Designing a nanobody against ferredoxin:thioredoxin reductase

An arginine on a helix, next to a phenylalanine and a cluster of loops, marks this site on ferredoxin:thioredoxin reductase from Spirochaetaceae. The binder is a nanobody. Every structure and every change in binding described here is a computational prediction, unconfirmed by experiment.

Target sequence: MKQRTVEETQHFIDKAARHYGWVPVGDAQFRQRIAQGLTDNVNRYGYYLCPCRDGEGLRQEDRDIICPCTYAAPDIADYGQCFCGLFLSPEKSREGGDVSQIPERRPLER

Starting nanobody: QVQLQESGGGLVQAGGSLRLSCAASGNVSKILAMGWYRQAPGKEREFVAAIIGPKLKDYADSVKGRFTISRDNAKNTVYLQMNSLKPEDTAVYYCASNDGSYWGQGTQVTVSS

Backbone model:
């Protein structure tokens, strides 16, 4: 099985952001830590499991938290950022791009 | 404004353990990323560990496998569990927000041989 590199994950992040009209977080070290978490997950599980959440390690069970997760769009609309802080609205990015903890939108029971 | 206060430092023999705490006050529920840094006498401050959100963790190679960072949002506290301590771990340990905007005053950890 071919191992994914963190550089490939950074490219994925840029591609996803362009597709949805989002901006990746500007803090390079922060972005790199999240990208490394995504890289570890894709190499372990075979998909970009959200590194900030506990998954089951089964694609069907985790489908709502495969990056970009199902919750990213409403979180960006409400808070200007997704849960991990990886993706920002363009407005949030222009305002300085400071990320914060936001409420977990994922239901505890699924 | 956020204030950070470290505790749990002290003197311990090599091979021992300590648990550092970083209590945060103010708008602490809004701080997404926190970290631990350390500075030994005569050396540059260095990264030890970081936590982003509730689960994403990163460690310096020198502490990987021995130190564990964790977070309790209900208590607004970040922890650093330090096991298998070595004399080279002797330093002042600081907690900080990942962007460097907020720093604690530090807690001394001394590991005797």
């Amino acid at each position: 099985m071919k191992q994914r590199t963190v550089e490939e994950t950074q490219h994925f992040i840029d591609k996803a952001a362009r597709h949805y009209g989002w901006v990746p977080v500007g803090d390079a070290q922060f972005r790199q830590r999240i990208a490394q978490g995504l890289t570890d997950n894709v190499n372990r599980y075979g998909y970009y499991l959200c590194p900030c959440r506990d998954g089951e390690g089964l694609r069907q069970e985790d489908r709502d938290i495969i990056c970009p997760c199902t919750y990213a769009a409403p979180d960006i609309a409400d808070y200007g950022q997704c849960f991990c802080g990886l993706f920002l609205s363009p407005e949030k990015s222009r305002e300085g791009g400071d990320v914060s903890q936001i409420p977990e939108r994922r239901p505890l029971e699924r | 404004q956020v204030q950070l206060q470290e505790s749990g430092g002290g003197l311990v023999q090599a091979g021992g353990s300590l648990r550092l705490s970083c209590a945060a006050s103010g708008n602490v529920s809004k701080i997404l990323a926190m970290g631990w840094y350390r500075q030994a006498p005569g050396k540059e401050r260095e990264f030890v560990a970081a936590i982003i959100g509730p689960k994403l963790k990163d460690y310096a190679d020198s502490v990987k496998g021995r130190f564990t960072i964790s977070r309790d949002n209900a208590k607004n506290t970040v922890y650093l569990q330090m096991n298998s301590l070595k004399p080279e771990d002797t330093a002042v340990y600081y907690c900080a927000s990942n962007d460097g905007s907020y720093w604690g005053q530090g807690t001394q950890v001394t590991v005797s041989s």

Residues are numbered sequentially along each chain, without an antibody numbering scheme. At the start, the nanobody's CDR1 lies against the target's F30 and V99 to Q101. CDR2 reaches from the helix carrying the arginine, R33, to the target's loops around C52 and F83. Each variant is made from, and compared with, the best design so far, called the working design. Mutations are always in the binder.

1. Problem: What does I52W do in CDR2? Solution: Predicted binding is much weaker. The isoleucine packs against the target's F30 and R33, whereas the tryptophan variant yields no reliable complex. The large ring may simply not fit beside the helix.

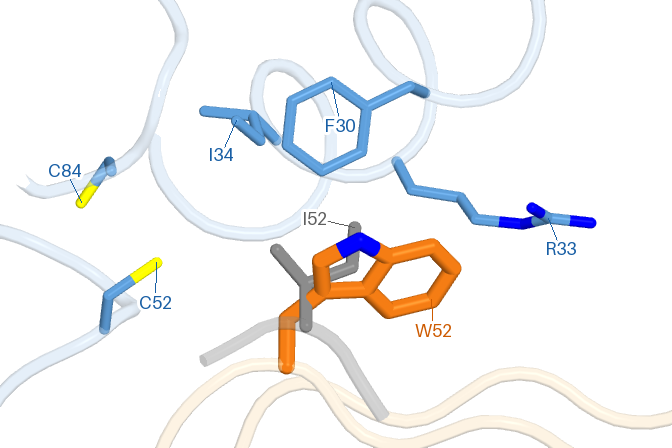
I52W near target F30, R33 and I34, with the old side chain in gray, the new one in orange and target residues in blue. Each close-up shows one of several predicted models, with close polar atoms joined by dashes; only those that persist from model to model count as bonds in the text.

2. Problem: How does K30R+I52R fare? Solution: It scores far below the working design. Binder K30 starts with a backbone hydrogen bond to target Q101, but the variant cannot be placed with confidence. An arginine at 52 could be repelled by target R33, though the two mutations cannot be judged separately.

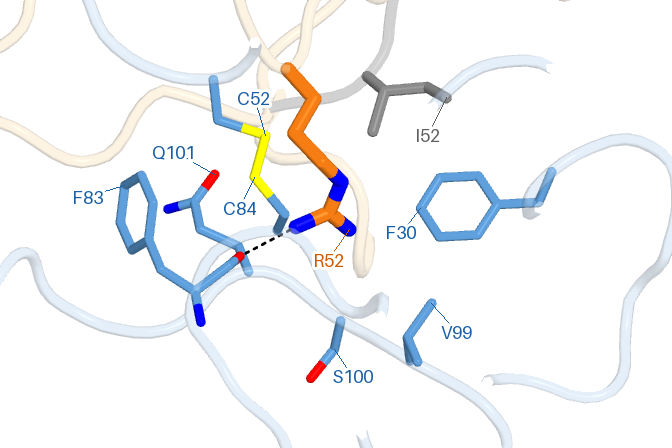
I52R with target F30, C52, F83 and C84.

3. Problem: What happens with S29N in CDR1? Solution: The mutation is predicted to be neutral. Like the serine, the asparagine hydrogen-bonds to target Q101, now backbone to backbone, while binder K30 loses its own bond there. A main-chain contact probably asks little of the side chain. S29 stays.

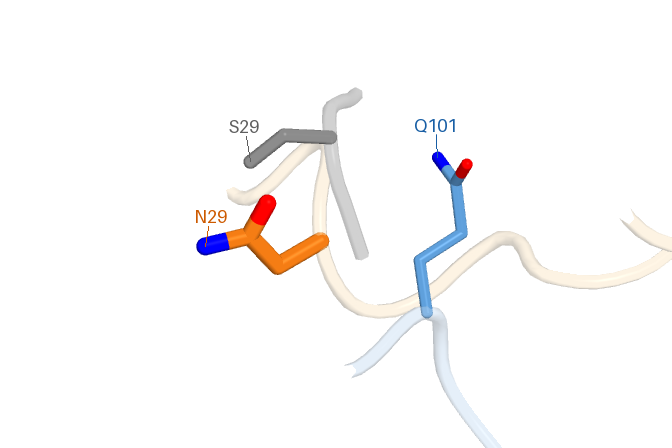
S29N beside target Q101.

4. Problem: And L32N, further along CDR1? Solution: This variant is expected to be a much weaker binder. The leucine nestles among target F30, V99, S100 and Q101, and with asparagine no dependable binding arrangement emerges. A small polar amide is likely a poor substitute in this partly oily spot.

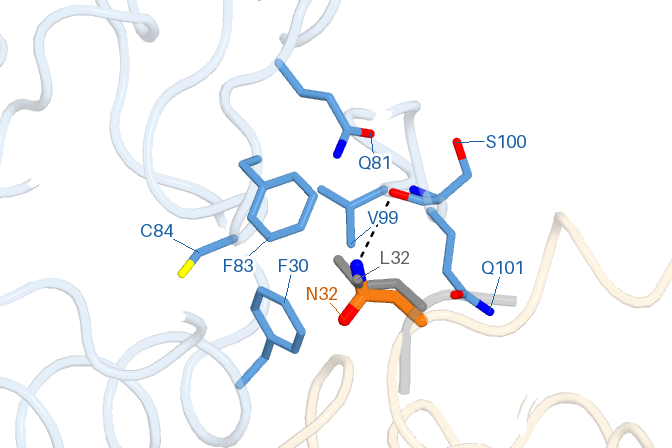
L32N among target F30, V99, S100 and Q101.

5. Problem: What is the effect of D99E in CDR3? Solution: Predicted binding is stronger. The aspartate only grazes target D27. Glutamate, one carbon longer, lies against target Q29, F30 and R33 and forms a salt bridge with R33. That reach seems to outweigh the loss of binder K30's bond to target Q101. D99E enters the working design.

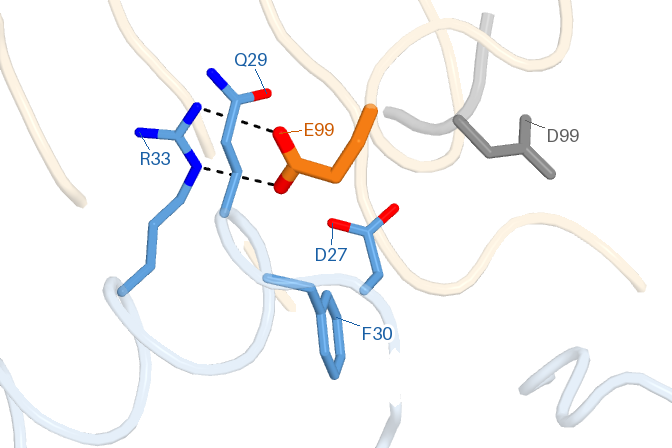
D99E with target D27, Q29, F30 and R33.

6. Problem: How does G53Y in CDR2 compare? Solution: It scores level with the working design. The glycine has no lasting contact, while the tyrosine rests on target Q101 and binder P54 gains a contact with target C52. These additions bring no clear benefit, and the mutation is not kept.

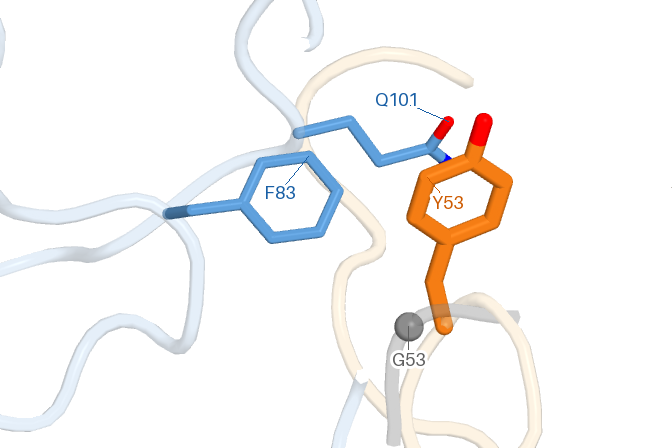
G53Y near target F83 and Q101.

7. Problem: What comes of L56V in CDR2? Solution: It is predicted to be deleterious. Leucine touches target I34, P51 and C52, and the shorter valine trades C52 for R33. Binder I52 and P54 gain contacts, but binder E99 loses its packing on target F30 and R33 and sits near the like-charged D27. The cost may lie in this wider shift.

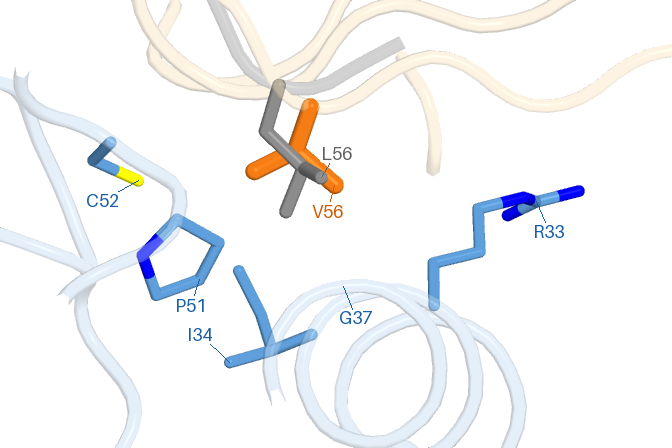
L56V with target R33, I34, P51 and C52.

8. Problem: What about I31N+G53Y? Solution: The pair scores above the working design. Binder N31 keeps the isoleucine's backbone hydrogen bond to target Q101, and Y53 packs on both F83 and Q101 of the target. Binder K30 regains its bond to Q101, while I52 and P54 pick up target I34 and C52, respectively. Since G53Y alone is neutral, I31N appears to contribute, by itself or together with the tyrosine. Both are carried forward.

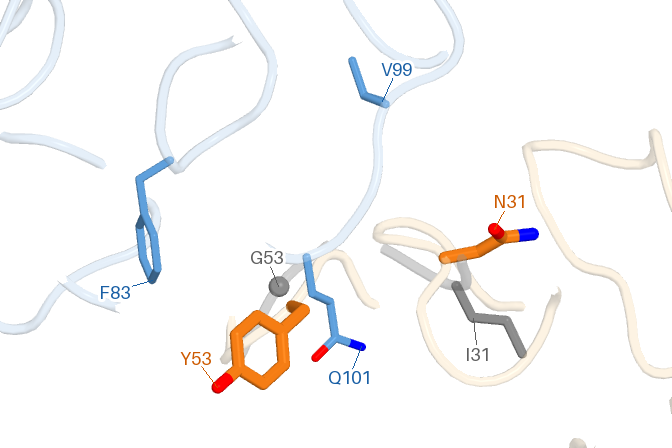
I31N+G53Y with target F83, V99 and Q101.

9. Problem: How does L56Y turn out? Solution: Predicted binding is far weaker. The leucine now sits on target I34 and P51. Tyrosine keeps P51 but leaves I34 for R33 and G37. Together with the valine result, this suggests a space suited to leucine's size and shape.

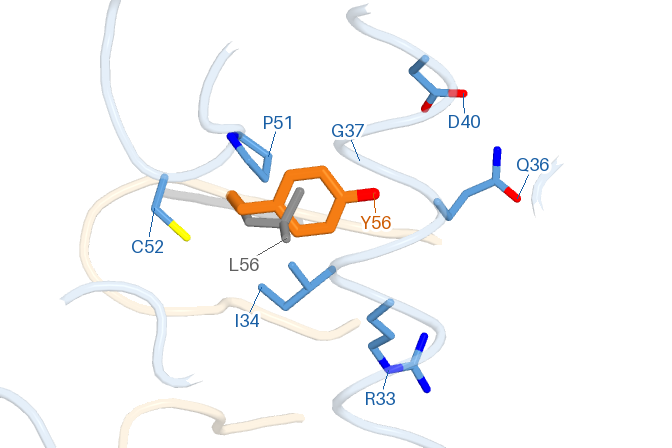
L56Y with target R33, I34, G37 and P51.

10. Problem: What does P54E do in CDR2? Solution: It is expected to make a much stronger binder. The proline packs on target C52 and F83, yet the glutamate holds no steady contact. Instead, neighbouring Y53 gains packing on target C52 and a hydrogen bond to the backbone of F83. Binder S29 also replaces K30 in pairing with the backbone of target Q101, and binder I52 leaves target R33. Removing the rigid proline may let the tyrosine settle better. P54E joins the working design.

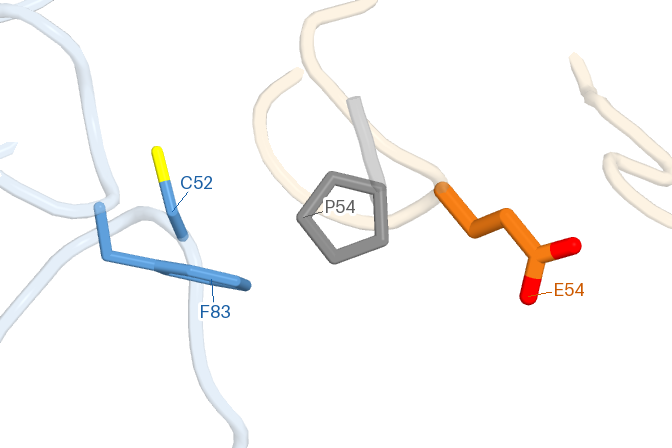
P54E near target C52 and F83.

11. Problem: What changes with Y53W? Solution: Predicted binding stays about the same. Both rings pack on target C52, F83 and Q101. Tyrosine hydrogen-bonds to the backbones of target F83 and I102, tryptophan only to that of F83. New contacts from binder I52 and L56 to target R33 may make up the difference. Y53 remains.

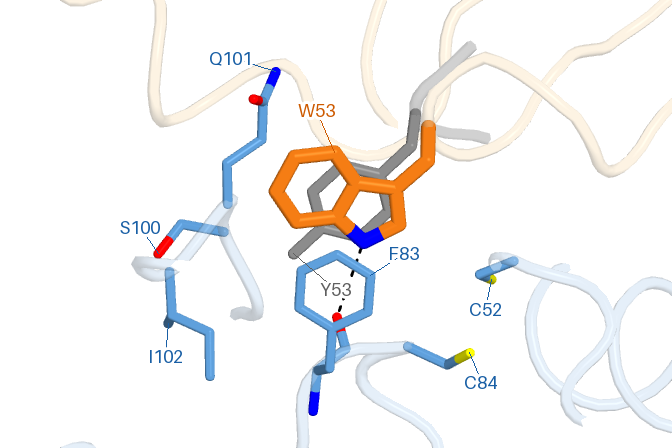
Y53W with target C52, F83, Q101 and I102.

12. Problem: How does S29G perform? Solution: It scores below the working design. The serine's backbone bond to target Q101 gives way to a glancing contact, and binder N31 loses its bond too, although K30 regains one. Glycine's flexibility may loosen this stretch of CDR1.

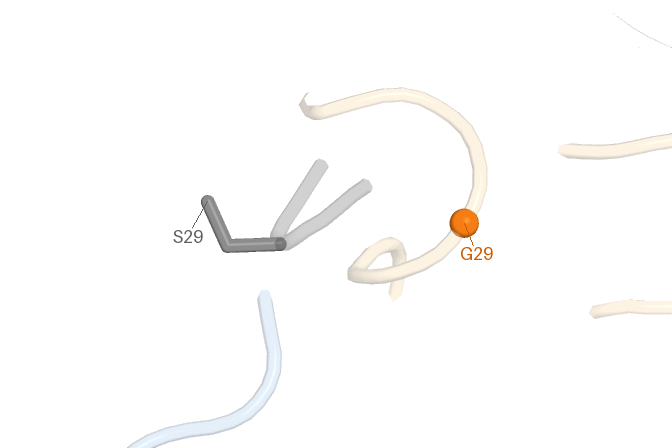
S29G, with the old binder overlaid on the new pose and no target residue close enough to draw.

13. Problem: What follows from A50R+E99D? Solution: The combination is predicted to be strongly deleterious. Binder A50 packs on target R33, whereas R50 puts a positive charge beside it. Binder D99 loses the glutamate's salt bridge to R33 and lies near the target's negative D98. Contacts shift elsewhere too, with binder S29 and N31 losing their bonds to target Q101. Both mutations plausibly hurt, but their shares are unknown.

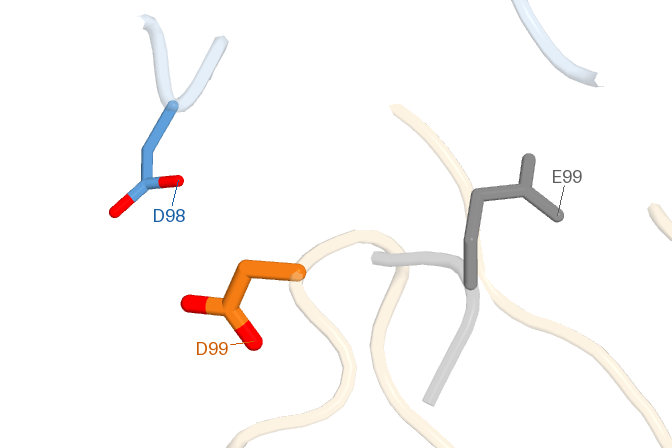
E99D near target D98, with the old binder overlaid on the new pose.

14. Problem: Where does S29E+D58S land? Solution: It scores about the same as the working design. Binder E29 preserves the backbone bond to target Q101, while S58 gives up the aspartate's salt bridge and hardly reaches target R33. That bridge may be dispensable with binder E99 present, unless the two mutations offset each other. Neither is kept.

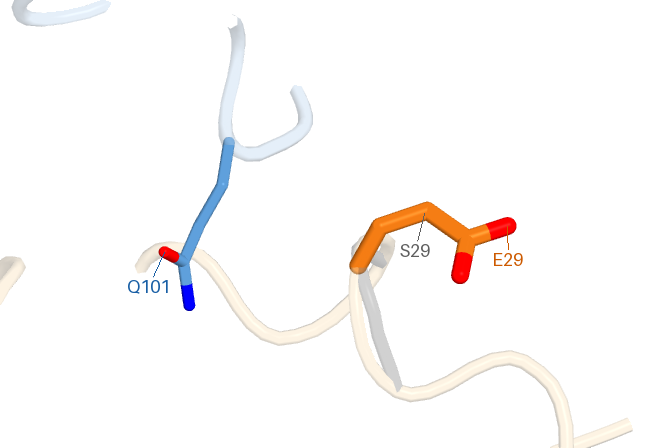
S29E beside target Q101.

15. Problem: What is the result of L32E? Solution: Expect a far weaker binder. Of the leucine's partners on the target, glutamate keeps only V99. Binder S29 and N31 lose their bonds to target Q101, and Y53 comes off target F83. New contacts, including a salt bridge from binder K30 to target D98, do not compensate. As with asparagine, a polar group seems unable to replace the leucine's packing.

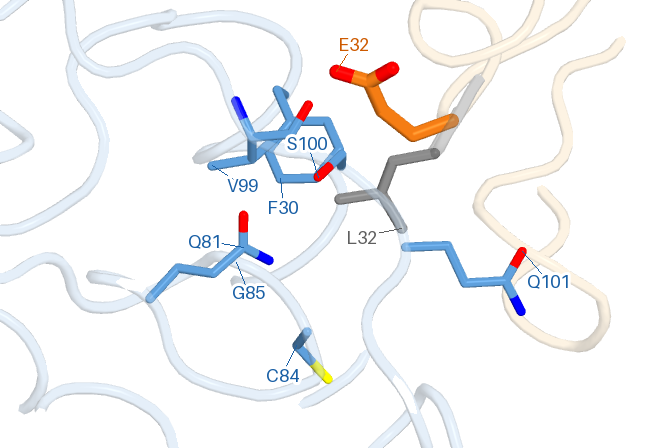
L32E among target F30, V99, S100 and Q101.

16. Problem: What does S29K bring? Solution: No clear change in binding is predicted. Lysine makes the same backbone bond to target Q101 as serine, supporting the idea that the main chain does the work here. The working design keeps S29.

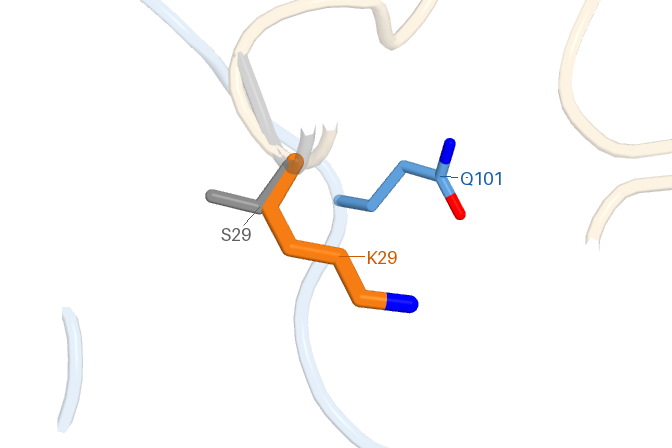
S29K beside target Q101.

17. Problem: How does N31L+Y53F fare? Solution: Predicted binding is much weaker. Binder L31 retains the backbone bond to target Q101. F53 still packs on target C52, F83 and Q101, but without a hydroxyl it loses the hydrogen bonds to F83 and I102. That is a plausible cause, though a hydrophobic residue at 31 may also be costly.

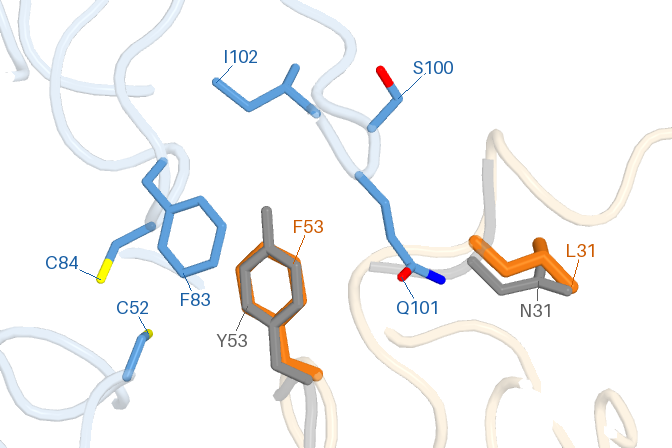
N31L+Y53F with target C52, F83, Q101 and I102.

The best design overall is the one from variant 10, carrying I31N+G53Y+P54E+D99E. It is expected to bind much more strongly than the starting nanobody, and its interface is modelled with confidence.

Final nanobody: QVQLQESGGGLVQAGGSLRLSCAASGNVSKNLAMGWYRQAPGKEREFVAAIIYEKLKDYADSVKGRFTISRDNAKNTVYLQMNSLKPEDTAVYYCASNEGSYWGQGTQVTVSS

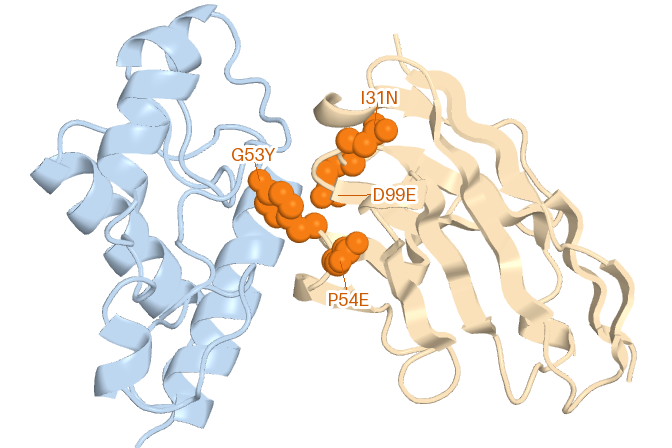
The whole final complex, with the target in pale blue, the binder in pale orange and side chains that differ from the start as orange spheres.

What does this target want from a binder? The predictions favor aliphatic side chains at three binder positions: L32 against target F30 and V99, I52 against F30 and I34, and L56 against I34 and P51. They favor glutamate at binder 99, long enough to pair with target R33, while the salt bridge from binder D58 looks less important. Binder K55 also pairs with target D54, but its value is untested.

At binder 53, the predictions favor an aromatic ring that can hydrogen-bond to the target's backbone, either tyrosine or tryptophan, with glutamate in place of proline next door. CDR1 holds target Q101 through backbone bonds, with asparagine favored at 31 alongside Y53 and considerable freedom at 29. The changes to avoid are glycine at 29, polar residues at 32, tryptophan at 52, valine or tyrosine at 56 and, more tentatively, arginine at 50 or 52, close to the target's own R33.